# Side-chain changes in a nanobody designed against a SnoaL-like protein

A tryptophan on a strand of the target, flanked by arginines, is the most distinctive residue of the site examined here. The target was a SnoaL-like domain-containing protein from Actinomycetes, possibly a single domain of it, and the binder was a nanobody. All structures and binding effects described below were predicted by computation, and none was measured.

Target sequence: MTDSALLASLLERVQLLEDKAAIHEVLTAYGPAVDAGDAEAVGELWAEDAVYDVDIRLMEGRDAIMKMVRTRPHQDYIEEGCGHLLDPVHIRVDGDTAVATCHSLLLRRNADSDSFRVWRVSANRFELARIDGSWKIVRRTSRLLDGSTAARDLLASARR

Starting nanobody: QVQLVESGGGLVQAGGSLRLSCAASRRISLFGGVAWFRQAPGKEREFVAKISMSDGSTTYGDSVKGRFTISRDKGKNTVYLQMDSLKPEDTAVYYCAALAWESDGIDEEYFDYWGQGTQVTVSS

This is the structural model for those sequences.
Amino acid sequence: MTDSALLASLLERVQLLEDKAAIHEVLTAYGPAVDAGDAEAVGELWAEDAVYDVDIRLMEGRDAIMKMVRTRPHQDYIEEGCGHLLDPVHIRVDGDTAVATCHSLLLRRNADSDSFRVWRVSANRFELARIDGSWKIVRRTSRLLDGSTAARDLLASARR
Amino acid sequence: QVQLVESGGGLVQAGGSLRLSCAASRRISLFGGVAWFRQAPGKEREFVAKISMSDGSTTYGDSVKGRFTISRDKGKNTVYLQMDSLKPEDTAVYYCAALAWESDGIDEEYFDYWGQGTQVTVSS
């Protein structure tokens, strides 16, 4: 009786740790995959009908996100040198869904020097779901941190 | 929804100056960049100038370099084209265009948003 309840409790705790680790792997794979120009690896991170909402641009569906990787201007960034970086991600799991928040940096190489510049600093909110046993991004919302309340509210949304 | 509206066109004598404005319906910082193109009668639309929103760098077409200056007003949703030492060859409809994402490309196919244009006429 108490052993059975203890086992159930331990399994829930292990599942939570495993889920956070799996979500961390999904989110940290994005930058390397997109900077490698690996549209297939990028696509595997997203649900088929996922949405990537970036300020004035909306990408609806995995295929649209993969197309972004395959086309200009993203291919130009890769050729010239770039980095899509996330800082450490704050993750909240609720059963088969999760929310994560972080900053993102888009770095580009300067053509007439060997230095890099920070192009954009953005707030990010990820909504994830467990689909067929794997964690997938269902929605990513990204907002430029230019002093607007929209970006700050997005970062604050991790508490909810 | 993004809208771009040009203003400041008109008639000017050769050697004169005009300043064009491009007002955006969204904050300029959200775009990758803003550019001016022009189309003279019977000619293809050509690149004039571009400003990057990420670092403020500028690019100019060879025919206008040294005479035109592109700039932005961070306190407003506006990009400017200062046109000095105008020549009859500068007579054209001038268009404002914007990138959703930053790009070094200057071909019109890179630009996602377009204004309706403003006429500039330079008399000899």
């Amino acid at each position: 009786m108490t052993d059975s309840a203890l086992l159930a409790s331990l399994l829930e705790r292990v599942q939570l740790l495993e889920d956070k680790a799996a979500i961390h792997e999904v989110l940290t794979a994005y930058g390397p995959a997109v900077d490698a120009g690996d549209a297939e690896a990028v696509g595997e991170l997203w649900a088929e009908d996922a949405v990537y909402d970036v300020d004035i641009r909306l990408m609806e569906g995995r295929d649209a996100i993969m197309k972004m990787v395959r086309t200009r201007p993203h291919q130009d960034y890769i050729e010239e040198g770039c980095g899509h970086l996330l800082d450490p991600v704050h993750i909240r799991v609720d059963g088969d869904t999760a929310v994560a928040t972080c900053h993102s940096l888009l770095l580009r190489r300067n053509a007439d020097s060997d230095s890099f510049r920070v192009w954009r600093v953005s707030a990010n909110r990820f909504e994830l779901a467990r689909i067929d046993g794997s964690w997938k991004i269902v929605r990513r919302t990204s907002r430029l941190l230019d002093g607007s309340t929209a970006a700050r509210d997005l970062l604050a949304s991790a508490r909810r | 929804q993004v809208q771009l509206v040009e203003s400041g066109g008109g008639l000017v004598q050769a050697g004169g100056s005009l300043r064009l404005s491009c007002a955006a319906s969204r904050r300029i910082s959200l775009f990758g960049g803003v550019a001016w193109f022009r189309q003279a009668p019977g000619k293809e639309r050509e690149f004039v100038a571009k400003i990057s929103m990420s670092d403020g760098s500028t690019t100019y077409g060879d025919s206008v370099k040294g005479r035109f200056t592109i700039s932005r007003d961070k306190g407003k949703n506006t990009v400017y084209l200062q046109m000095d030492s105008l020549k009859p060859e500068d007579t054209a409809v001038y268009y404002c265009a914007a990138l959703a994402w930053e790009s070094d490309g200057i071909d019109e196919e890179y630009f996602d948003y377009w204004g309706q244009g403003t006429q500039v006429t330079v008399s000899s």

Residues are numbered sequentially along each chain, without an antibody numbering scheme. All three of the nanobody's binding loops, CDR1 to CDR3, touched the target at the outset. Each step made one or more swaps in the best design so far and was compared with it.

## Step 1. Position 102

With E102D in CDR3, predicted binding was stronger. Like the glutamate, Asp102 made a backbone hydrogen bond to the target's Tyr77 and lay against Trp119, but it added a salt bridge to Arg108. The binder's Ser54 also gained hydrogen bonds to Arg108 and Arg117. The shorter side chain probably placed its charge better for this basic patch, and the swap was kept.

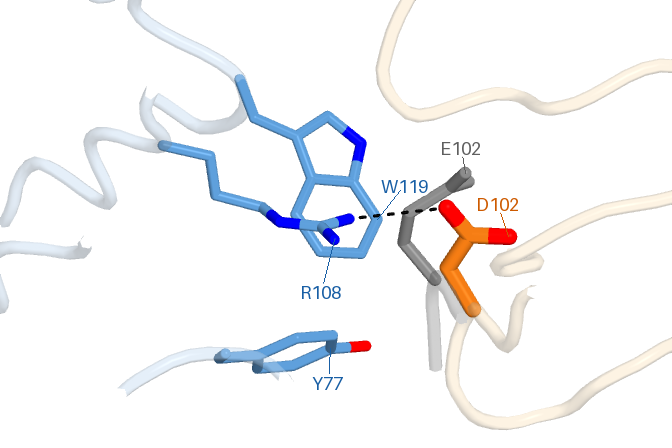
E102D beside target Tyr77, Arg108 and Trp119, with the old side chain in gray, the new one in orange and target residues in blue. The close-ups each come from a single predicted structure, whose polar contacts are dashed; the description keeps to bonds found in a majority of the models.

## Step 2. Positions 27 and 53

R27L in CDR1 and M53V in CDR2 together ranked far lower, with no reliable placement on the target. Arg27 had formed a salt bridge with the target's Asp146 and a hydrogen bond to Ser148, neither of which a leucine side chain can make. Met53 had bonded to Trp119 through its backbone. The lost charge was a plausible cause, although the swaps were not separated.

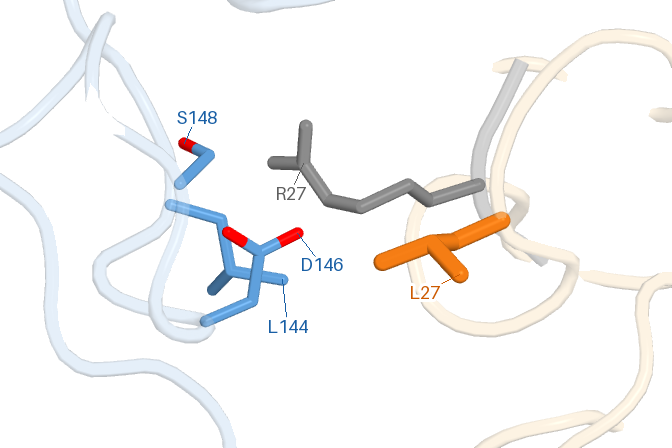
R27L near target Leu144, Asp146 and Ser148.

## Step 3. Position 30

Computed binding went down sharply with L30F in CDR1, and the complex could no longer be modelled with confidence. Leu30 had nestled against the target's Asp55, Ile56 and Leu144, with a backbone hydrogen bond to Arg57. A rigid aromatic ring was probably too large for that space.

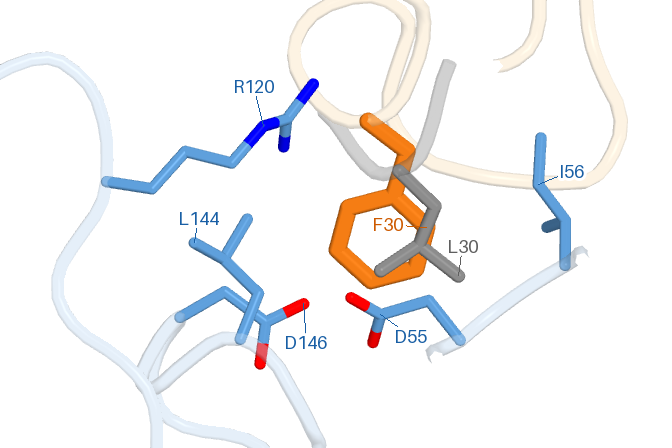
L30F among target Asp55, Ile56, Arg120, Leu144 and Asp146.

## Step 4. Positions 31, 32 and 102

F31Y and G32F in CDR1, combined with the reversion D102E, made the modelled interaction much weaker. No dependable pose emerged. Phe31 had rested on the target's Ile56, and Gly32 had only grazed Arg57 and Trp119, so the added bulk may have crowded the loop. The reversion also undid the gain of step 1.

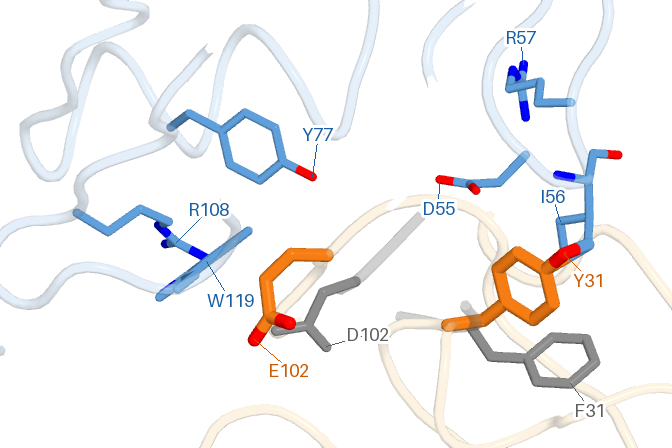
D102E and F31Y with target Asp55, Ile56, Arg57, Tyr77, Arg108 and Trp119.

## Step 5. Position 102

The single swap D102F ranked lower. Phe102 kept the backbone bond to the target's Tyr77 and packed against Tyr77, Leu106, Trp119 and Arg120, but it gave up the salt bridge to Arg108. Hydrogen bonds made by the binder's Arg27 and Leu30 also disappeared. Broader packing apparently did not compensate for a well-placed negative charge.

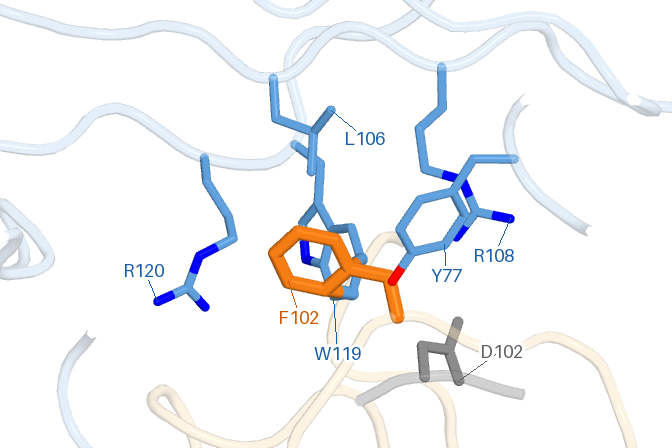
D102F among target Tyr77, Leu106, Arg108, Trp119 and Arg120.

## Step 6. Position 54

The modelled interface deteriorated with S54G in CDR2. Ser54 had hydrogen-bonded to the target's Arg108 and Arg117 and leaned on Trp119, whereas glycine merely brushed the tryptophan. The binder's Asp102 gained a salt bridge to Arg117, while CDR1 lost contacts. The small hydroxyl side chain seemed well suited to linking the arginines.

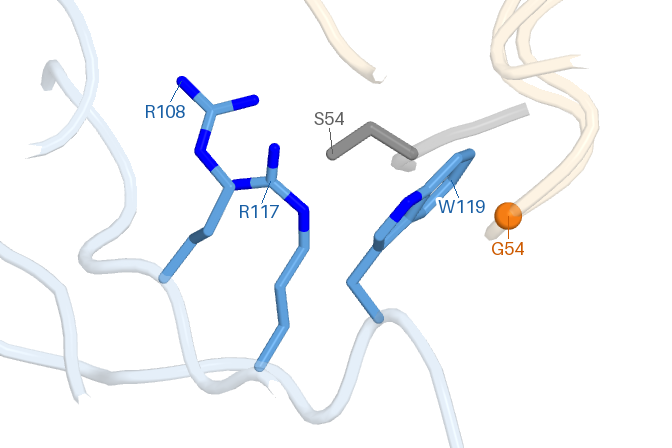
S54G beside target Arg108, Arg117 and Trp119.

## Step 7. Positions 27, 54 and 55

Predicted binding was far weaker after R27Y, S54F and D55W, and the nanobody's position became uncertain. The swaps removed the charge facing the target's Asp146, the hydroxyl between Arg108 and Arg117, and the binder aspartate lying against Arg117. Aromatic rings were probably poor substitutes at these charged sites, but the blame could not be divided.

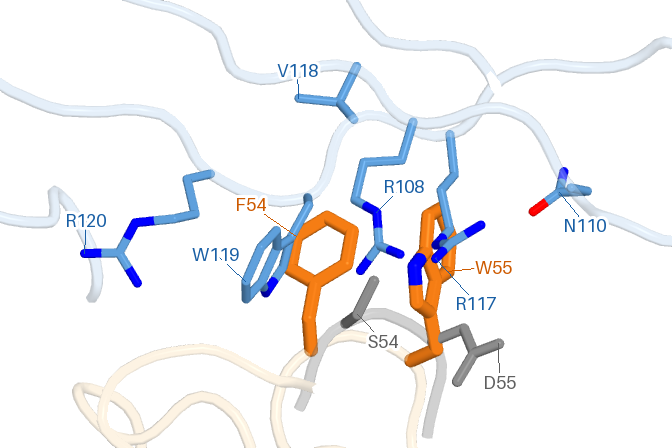
S54F and D55W laid onto the earlier design's pose, near target Arg108, Arg117 and Trp119.

## Step 8. Positions 29, 55 and 102

A variant carrying S29A, D55E and D102N ranked much lower and yielded no trustworthy complex. Although the swaps were chemically modest, alanine lacked the hydroxyl with which Ser29 had bonded to the target's Asp146, and asparagine could not form the salt bridge to Arg108. Glutamate lengthened the side chain facing Arg117. These disturbances may have added up.

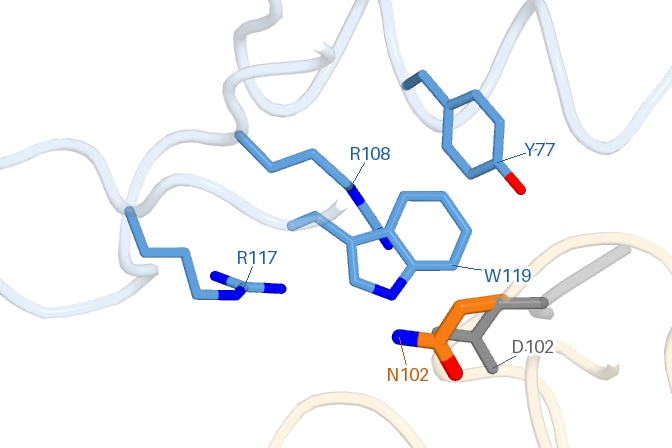
D102N with target Tyr77, Arg108, Arg117 and Trp119.

## Step 9. Positions 30 and 103

With L30V in CDR1 and S103F in CDR3, the modelled interface improved. Ser103 had made no lasting contact, whereas Phe103 packed against the target's Arg72 and Pro73. Val30 stayed on Asp55 and Ile56 but lost leucine's contacts with Leu144 and Arg57. The binder's Arg27 exchanged its bond to Ser148 for one to the Asp146 backbone, and Ser29 gained a backbone bond to Arg120.

Proline and the aliphatic part of arginine offer a good surface for an aromatic ring, which may explain the gain, although neither swap was tested alone. Both were carried forward.

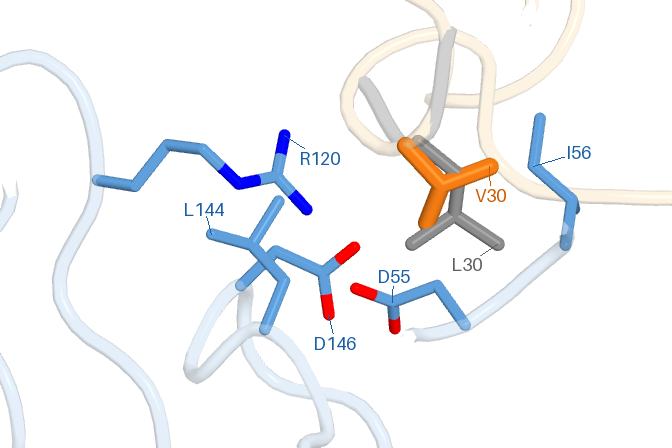
L30V among target Asp55, Ile56, Arg120, Leu144 and Asp146.

## Step 10. Positions 29, 54 and 113

S29D, S54R and the CDR3 swap Y113M sent computed binding steeply down, leaving no credible pose. In the earlier arrangement, Asp29 would have faced the target's Asp146, and Arg54 would have met Arg108 and Arg117, so repulsion between like charges was a likely contributor. Methionine also removed the tyrosine that had packed on Ile56 and bonded to its backbone.

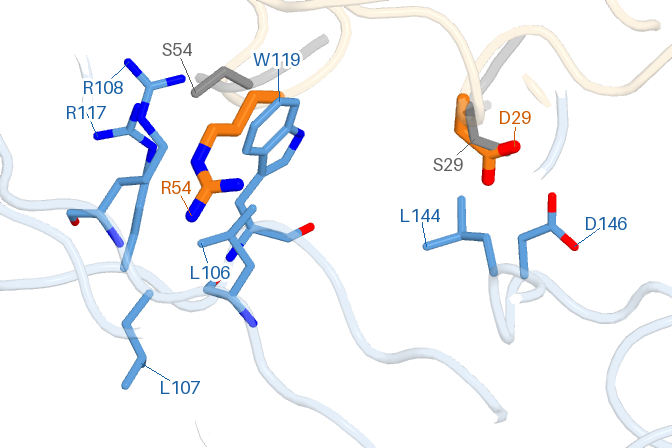
S54R and S29D laid onto the earlier design's pose, near target Arg108, Arg117, Trp119 and Asp146.

## Step 11. Position 26

R26W in CDR1 left predicted binding essentially unchanged. Arg26 had lain against the target's Ile56, and tryptophan covered Asp55 as well. Elsewhere, the binder's Ser29 lost its bond to Arg120 and Trp101 lost contact with Met59. Gains and losses may have cancelled, and the best design so far retained arginine.

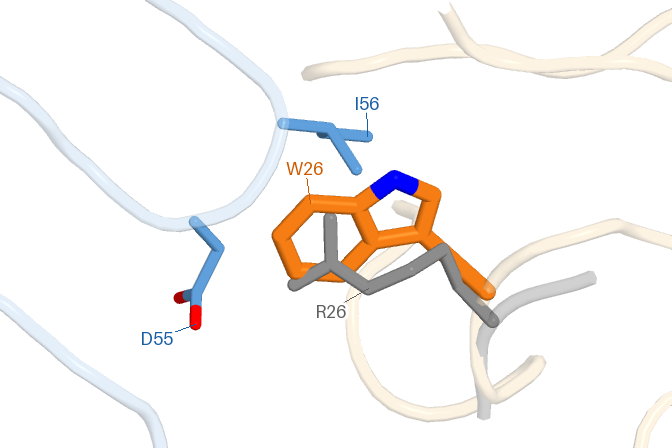
R26W beside target Asp55 and Ile56.

## Step 12. Positions 54 and 103

The modelled interaction got weaker when S54F was paired with the reversion F103S. Phe54 packed against the target's Arg108, Arg117 and Trp119 and kept the backbone bond to Arg117, but lacked serine's side-chain hydrogen bonds. Ser103 scarcely reached Pro73 and Asp76, and the binder's Arg27 lost its salt bridge. Either swap could have been responsible.

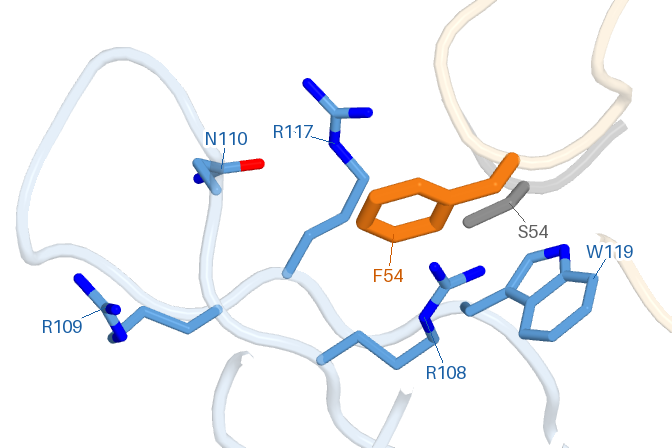
S54F near target Arg108, Arg117 and Trp119.

## Step 13. Position 27

On its own, R27A ranked lower. Arg27 had extended along the target's Asp146, Gly147 and Ser148, engaging both the charge and the backbone of the aspartate. Alanine retained only a glancing contact with Asp146. This isolated swap suggested that the loop favored a long, positively charged partner.

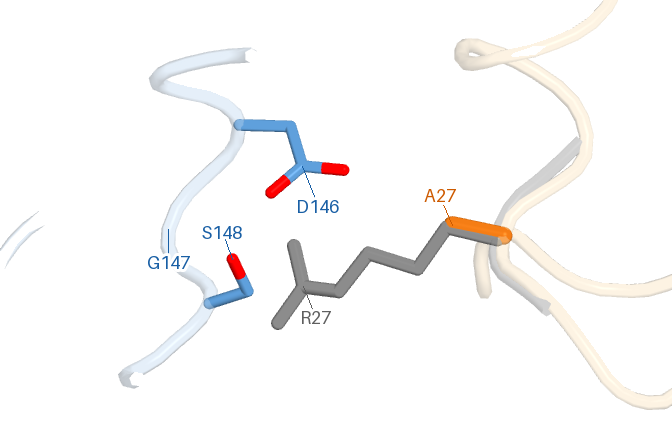
R27A facing target Asp146, Gly147 and Ser148.

## Step 14. Positions 26 and 27

Predicted binding was much weaker with R26N and R27Y. Asn26 hardly reached the target's Ile56, while Tyr27 lay against Asp146 and Ser148 without arginine's salt bridge or hydrogen bond. The binder's Ser29 also lost its bond to Arg120. Bulk at position 27 apparently could not replace charge, although the shorter residue at 26 may have contributed.

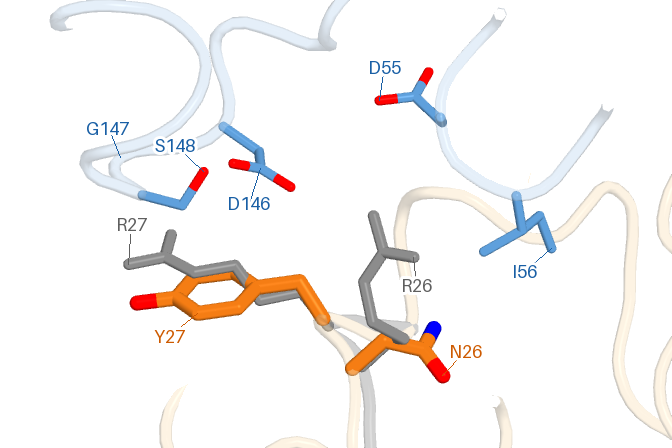
R27Y and R26N with target Asp55, Ile56, Asp146, Gly147 and Ser148.

## Step 15. Positions 30, 55 and 103

Computed binding went down with V30I, D55N and F103N. Ile30 touched the target's Asp55 and Ile56 just as valine had. The binder's Asn55, however, largely withdrew from Arg117, and Asn103 kept little of the ring's contact with Pro73 and none with Arg72. These losses, along with reduced CDR1 contact, probably outweighed new packing by the binder's Trp101.

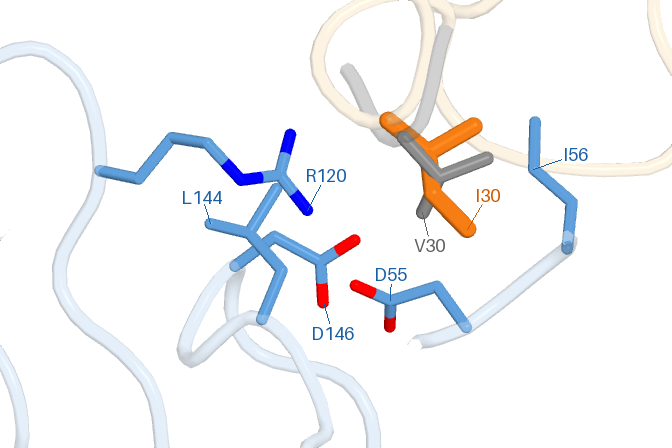
V30I among target Asp55, Ile56, Arg120, Leu144 and Asp146.

## Step 16. Positions 27 and 31

Combining R27Y with F31L ranked far lower, and the binding mode was left unresolved. The pairing with the target's Asp146 was again impossible, and a smaller side chain replaced the ring on Ile56. Because every variant lacking Arg27 had fared worse, the cost of F31L itself remained unknown.

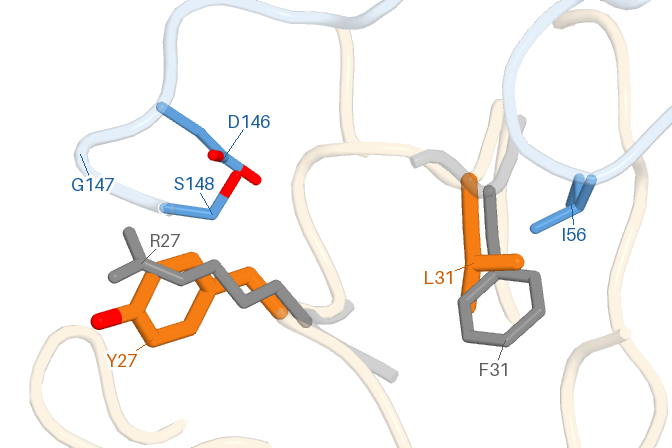
R27Y and F31L with target Ile56, Asp146, Gly147 and Ser148.

## Step 17. Positions 26, 106 and 113

The modelled interaction got stronger with R26W and the CDR3 swaps I106N and Y113F. Trp26 again covered the target's Asp55 and Ile56. Phe113 stayed against Ile56 but gave up the hydrogen bond to its backbone, and the binder's Ser29 lost its bond to Arg120. Neither isoleucine nor asparagine at 106 made steady contact.

Since R26W alone had been neutral, the gain presumably involved the other swaps or the combination, but the contacts did not explain it. All three were kept.

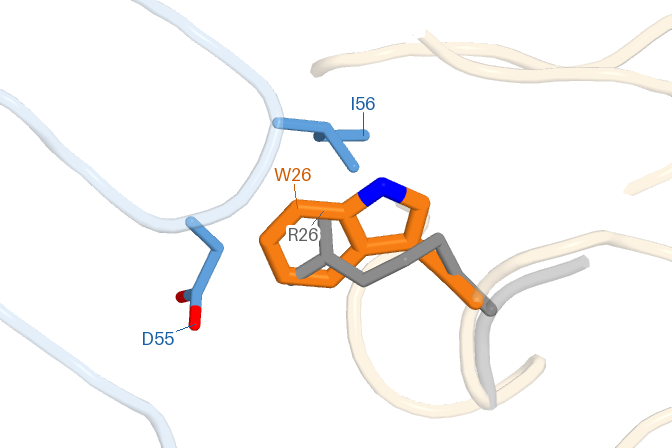
R26W against target Asp55 and Ile56.

## The resulting design

The design from step 17 was the best overall. It carried R26W, L30V, E102D, S103F, I106N and Y113F, ranked far higher than the starting nanobody and had a confidently predicted interface.

Final nanobody: QVQLVESGGGLVQAGGSLRLSCAASWRISVFGGVAWFRQAPGKEREFVAKISMSDGSTTYGDSVKGRFTISRDKGKNTVYLQMDSLKPEDTAVYYCAALAWDFDGNDEEYFDFWGQGTQVTVSS

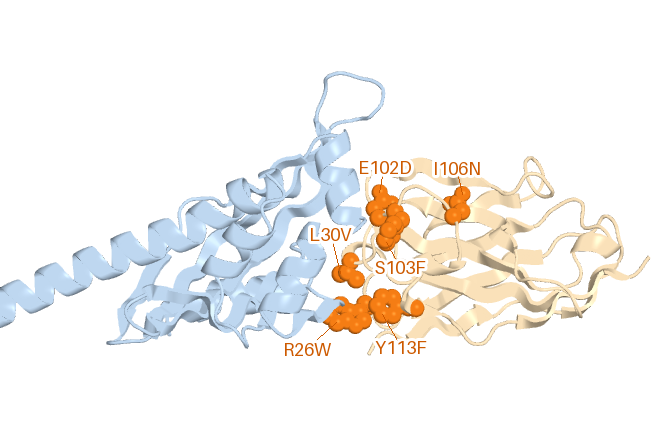
The whole final complex, with the target in pale blue, the binder in pale orange and side chains that differ from the start as orange spheres.

## What the target wants from a binder

The predictions favored polar partners matched to the target's charges. Single swaps supported arginine at binder position 27 for Asp146, aspartate at 102 for Arg108, and serine at 54 between Arg108 and Arg117, with the latter two positions also resting on Trp119. Ser29 and the binder's Asp55 completed these patches, though they were changed only in combinations.

The rest of the modelled interface was largely nonpolar. The binder's Trp26, Val30, Phe31 and Phe113 gathered around the target's Ile56, while Trp101 and Phe103 covered Pro73 and the nearby arginines. Position 30 appeared to need an aliphatic side chain, whereas 26 accepted arginine or tryptophan.

The predictions argued against a ring at position 30, against introducing like charges opposite Asp146 or the arginine patch, and against trading the salt bridges and hydrogen bonds of positions 27, 54 and 102 for aromatic packing.